A binder for this FHA domain-containing protein from Phycisphaerae faces a mixed chemical problem. The site spans greasy strands and a neighbouring helix, bordered by both acidic and basic side chains, so one small protein must reckon with shape and charge together.

Target sequence: MATLLIVEGPASGRSFALGYHPKVLVGRDEYCSFQVTDDQVSRRHLQIRHAESELRHYARDAGSANGVYLNDERLADAEERVLKEGDMIRIGQTVIMYHLGDSAAAESALKGLRAKGERRRGTIAMDEREG

Starting minibinder: SPADARADRRSRLSILAFRIRVEIARQQGGSLRAQVAELYRQIARRLRKVSNPRIRRKYMARLERLYRGYLQ

The structures and effects described here are model predictions, plausible but unverified by experiment. The binder meets the site with its first helix. Each mutant is built on, and compared with, the best design so far, called the template. Mutations always refer to the binder.

## Mutant 1

R19H+I24A+Q27H is a loser by a wide margin in predicted binding. H19 still touches target L113, but A24 only grazes the surface that I24 covers at target H99, A106 and A109, and H27 loses the hydrogen bond to target S108. The binder shifts, and its E23 loses a salt bridge to target K116.

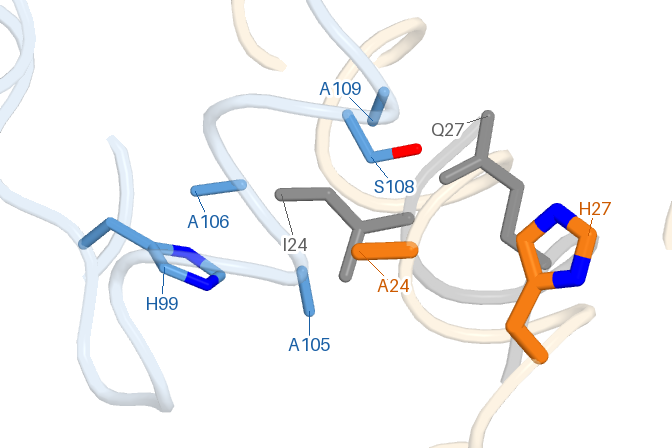
I24A and Q27H near target H99, S108 and A109, with old side chains gray, new ones orange and target residues blue. Each close-up shows one of several predicted models, with close polar atoms joined by dashes; only those that persist from model to model count as bonds in the text.

## Mutant 2

Once R10L+I20M+R46Q is introduced, the binder is predicted to bind more loosely. L10 still rests against target D72, and Q46, on the second helix, gives up only marginal contacts. M20 trades target V7 for A109 as the binder shifts. Flexible methionine may fit this hydrophobic patch less well than branched isoleucine.

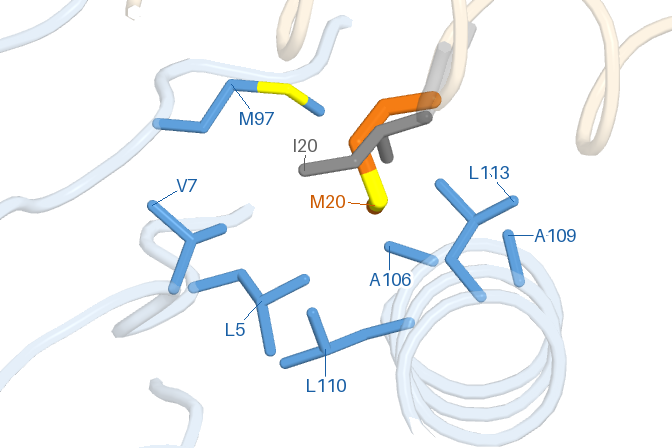
I20M among target V7, M97, A109, L110 and L113.

## Mutant 3

As for L13I+R19L, modelled binding ends up much worse. I13 adds target E8 and M88 to its contact with V95, and L19 keeps target L113. However, binder L16 leaves target M88 and binder R9 loses its salt bridge to target D72. Gaining local contacts can coincide with losing others nearby.

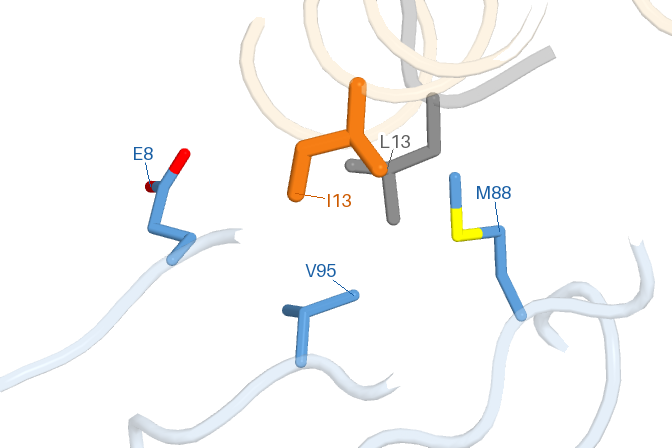
L13I beside target E8, M88 and V95.

## Mutant 4

All told, R21K+Q27F is expected to bind about as well as the template, which is retained. The binder shifts, and K21 keeps the salt bridge to target E85 while losing target G86 and M97. F27 exchanges the hydrogen bond for packing against target S108 and A109. Preserving the charge pair may explain the tolerance.

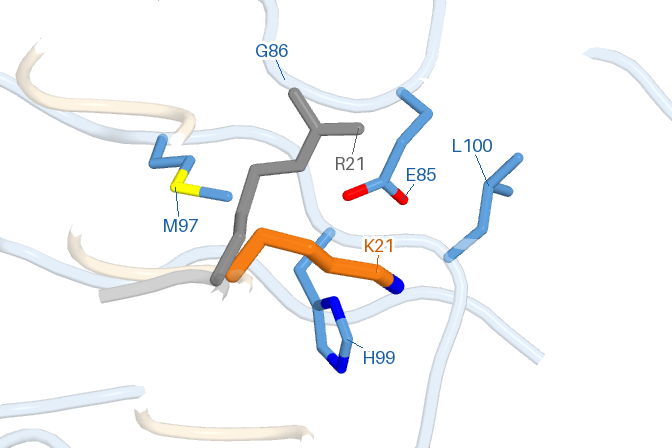
R21K near target E85, G86 and M97.

## Mutant 5

As a variant of the template, R19E+Q42E is a stronger predicted binder, and it becomes the new template. E19 touches target L113 as arginine does, E42 on the second helix just brushes target E85, and binder L13 gains target M88. An acid at 19 may better suit the nearby target K116 and R120, although no new salt bridge appears and neither mutation is tested alone.

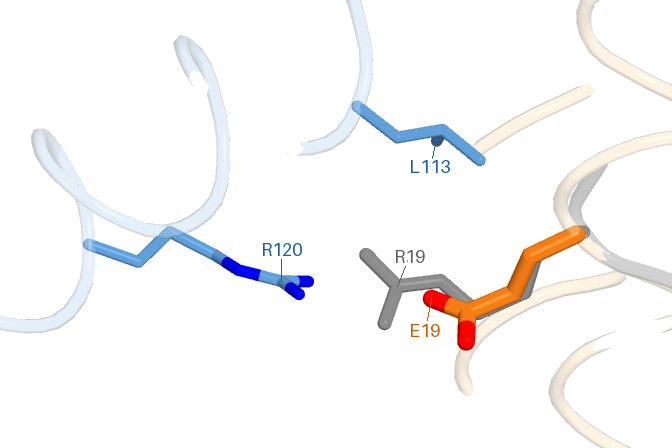
R19E near target L113 and R120.

## Mutant 6

L13Q+L16A+E23Q counts as a heavy loss for predicted binding. Polar Q13 keeps target M88 but loses V95, and small A16 loses target V7 and scarcely reaches M88. Uncharged Q23 gains target L113 but forfeits the salt bridge to K116. Hydrophobic cover and a charge pair disappear together, so either could be responsible.

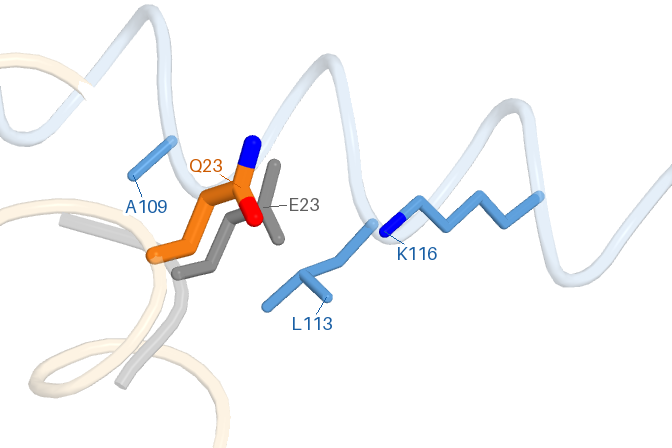
E23Q near target A109, L113 and K116.

## Mutant 7

With K49R+S51R+A61R in place, the binder is predicted to bind much as before, and the template stands. These positions lie in the second helix, a loop and the third helix. None makes steady contact with the target before or after, which probably explains why the extra positive charge matters little.

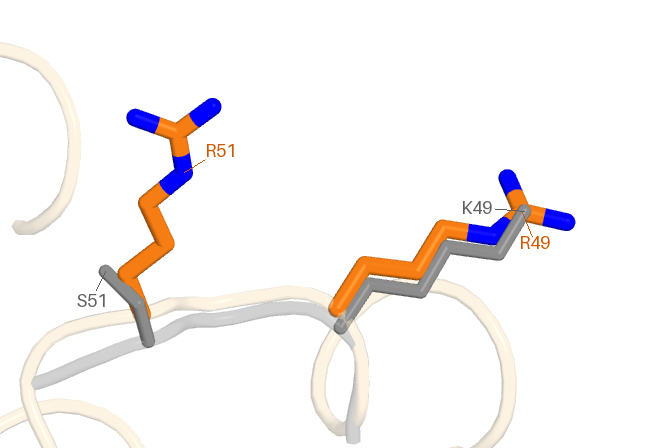
K49R and S51R, with no target residue close enough to draw.

## Mutant 8

As for L16I+A17G+I24N, computed binding is far worse. I16 only skims target V7 and L113, losing M88, while polar N24 keeps target H99 but abandons A105, A106 and A109. Position 17 makes only faint contacts either way, though glycine tends to destabilize helices. Binder L13 and I20 also lose contacts, suggesting that the whole hydrophobic face loosens.

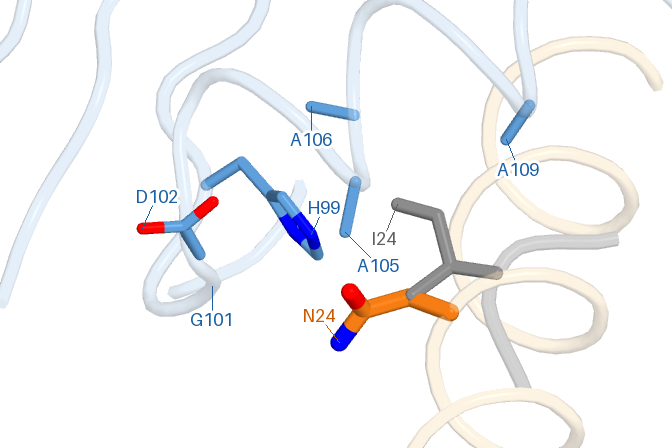
I24N near target H99, A105, A106 and A109.

## Mutant 9

All told, R10E+E23F+Q27D is predicted to bind much more weakly, and the model cannot place it reliably, so its contacts are unknown. In the template, these positions touch target D72, pair with target K116 and hydrogen-bond to target S108, respectively. An acid facing D72 and the removal of K116's partner are plausible liabilities.

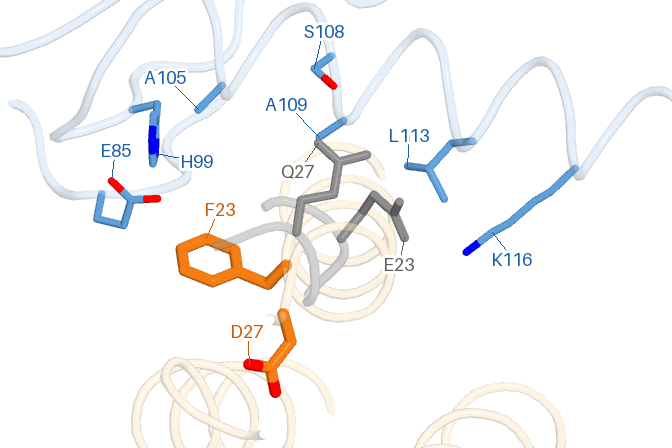
E23F and Q27D, laid onto the earlier design's pose, near target S108, A109 and K116.

## Mutant 10

Relative to the template, R12N+R26S is a far weaker predicted binder. Neither short replacement holds a contact with the target. R12 forms a salt bridge with target E8, whereas R26 sits near the like charge of target K116. Removing a repulsion ought to help, so the lost bridge is the likelier cause, though both mutations also make the helix less favorable.

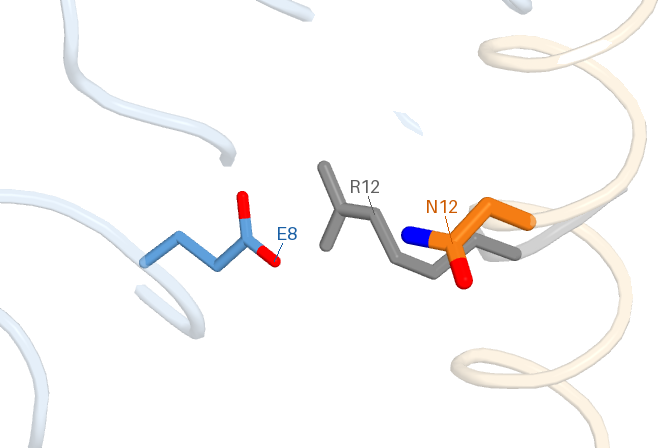
R12N beside target E8.

## Mutant 11

P2A+Q28A is roughly neutral for predicted binding and is not carried forward. Position 2 makes no steady target contact, and A28 sheds only a glancing one with target A105. Binder A17 gains target G86 while binder I20 loses target L110. Both mutated positions appear peripheral.

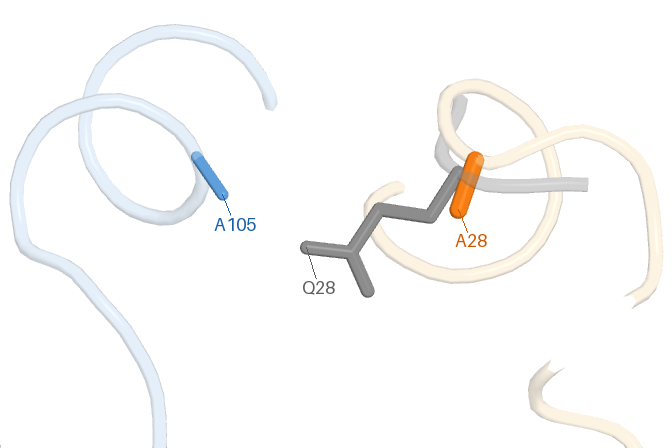
Q28A near target A105.

## Mutant 12

Once L13E+I20R is introduced, predicted binding is far looser, and no dependable docked arrangement emerges. In the template, L13 covers target M88 and V95, and I20 covers target V7, M97, L110 and L113. Burying charges against these greasy surfaces would strip them of water with little in return, a likely explanation.

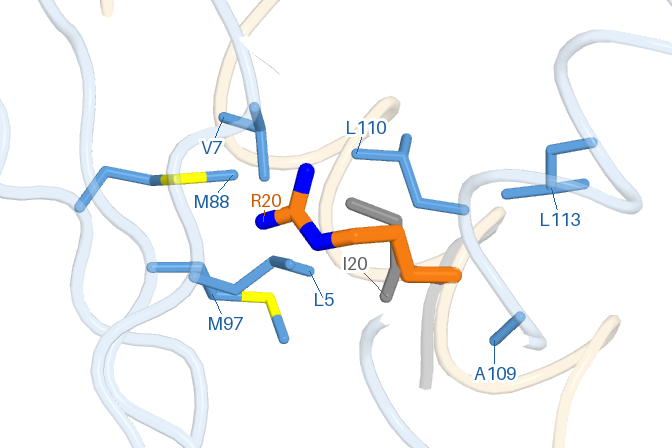
I20R, laid onto the earlier design's pose, among target V7, M97, L110 and L113.

## Mutant 13

As for L32Y+R46K+A61S, the binder ends up with better predicted binding, and this mutant becomes the template. Positions 32 and 46 lie in the second helix and 61 in the third, all without steady target contacts before or after. The contacts do not explain the gain, which might arise within the binder's own fold.

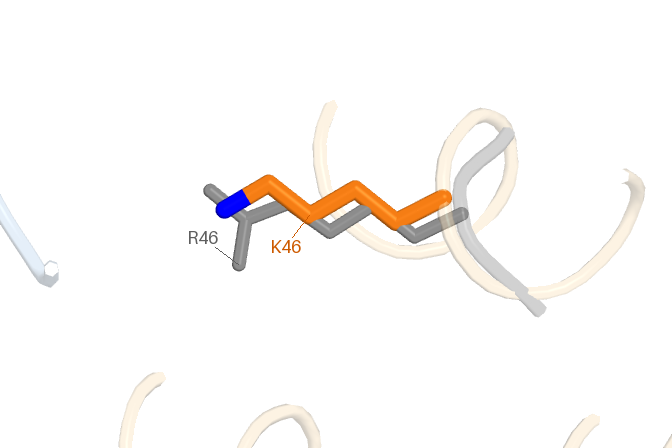
R46K, with no target residue near enough to be shown.

## Mutant 14

All told, R21Y+E23W binds more weakly in the model. Y21 lies against target E85 and H99, and W23 against target A109, G112 and L113, but the salt bridges to target E85 and K116 are gone. Binder I20 also loses target V7 and L110. Aromatic bulk seems a poor substitute for these charge pairs.

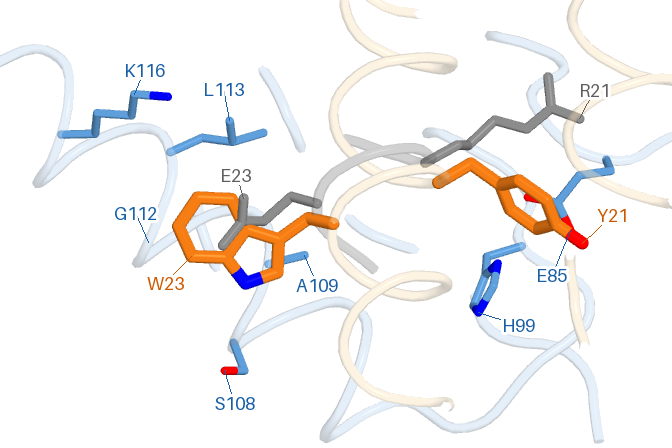
R21Y and E23W near target E85, H99, L113 and K116.

## Mutant 15

As a variant of the template, R10E+E42M is a much weaker predicted binder. Where R10 rests on target N71 and D72, E10 brings a like charge close to D72. M42 loses a faint contact with target E85, and binder I20 again leaves target V7 and L110. Repulsion at position 10 would fit mutant 9 too, although neither mutant isolates it.

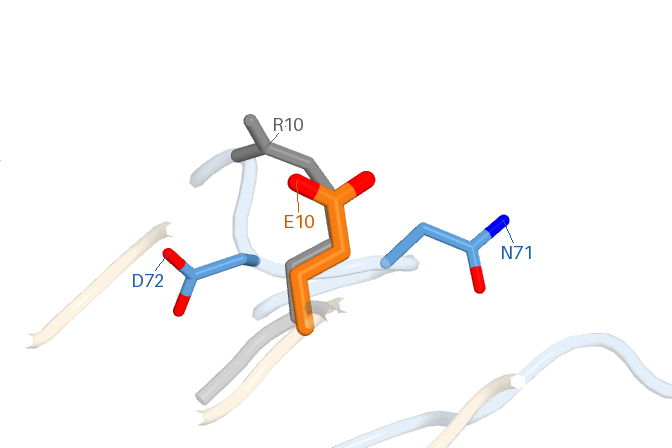
R10E beside target N71 and D72.

## Mutant 16

E19Y+R21I+Q28F is a major loss for predicted binding. Y19 keeps target L113 and adds I124, and F28 settles onto target A105, but I21 cannot form the salt bridge to target E85. The binder shifts, and its L13 leaves target V95. New packing at the margins apparently fails to repay these losses.

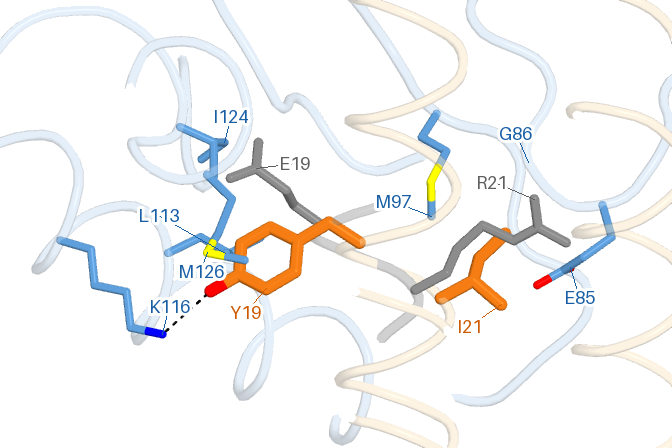
E19Y and R21I near target E85, M97, L113 and I124.

## Mutant 17

With R9H+L16Y+I20L in place, the binder is expected to bind far more loosely. H9 escapes the like charge of target R90 and hydrogen-bonds to target E8. However, Y16 trades target M88 for L110 and L113, and L20 trades target L5 and V7 for A109 and L113. The binder shifts and its E23 loses the bridge to target K116, suggesting that side-chain shape matters as well as hydrophobicity.

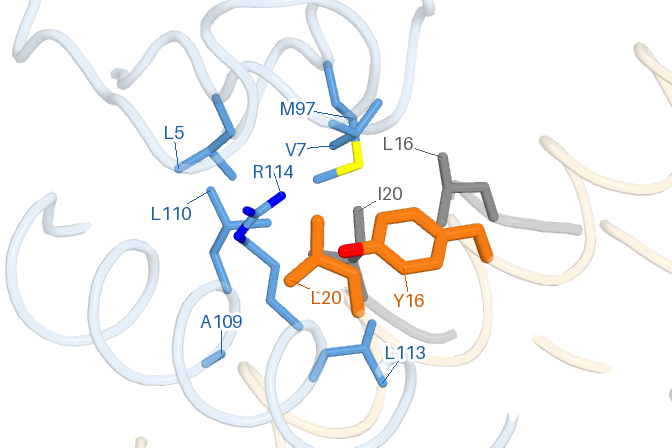
L16Y and I20L among target L5, V7, M97, L110 and L113.

## The resulting design

The best design is mutant 13, carrying R19E+L32Y+Q42E+R46K+A61S. Its predicted binding is far better than the starting design's, and its interface is modelled with confidence.

Final sequence: SPADARADRRSRLSILAFEIRVEIARQQGGSYRAQVAELYREIARKLRKVSNPRIRRKYMSRLERLYRGYLQ

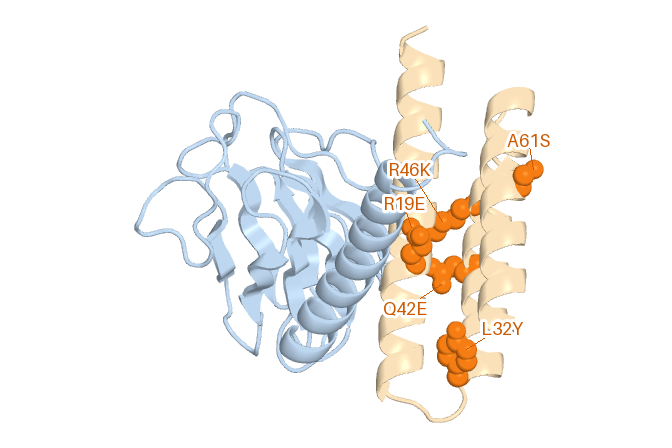
The final complex, with the target pale blue, the binder pale orange and side chains that differ from the start as orange spheres.

Because every mutant combines mutations, preferences at single positions are inferences. The predictions favor a helix with a closely fitted hydrophobic stripe: L13 on target M88 and V95, L16 on target V7 and M88, I20 on target L5, V7, M97 and L110, and I24 on target H99, A106 and A109.

Around that stripe, they favor complementary charges: R12 for target E8, arginine or lysine at 21 for target E85, and E23 for target K116. The best design also places R10 by target D72 and an acid at 19, near the target's basic residues. Position 27 can accept glutamine or, alongside K21, phenylalanine against target S108.

The changes to avoid, on these predictions, are shrinking or reshaping the stripe, putting polar or charged groups into it, placing an acid beside target D72, and trading salt bridges for bulk.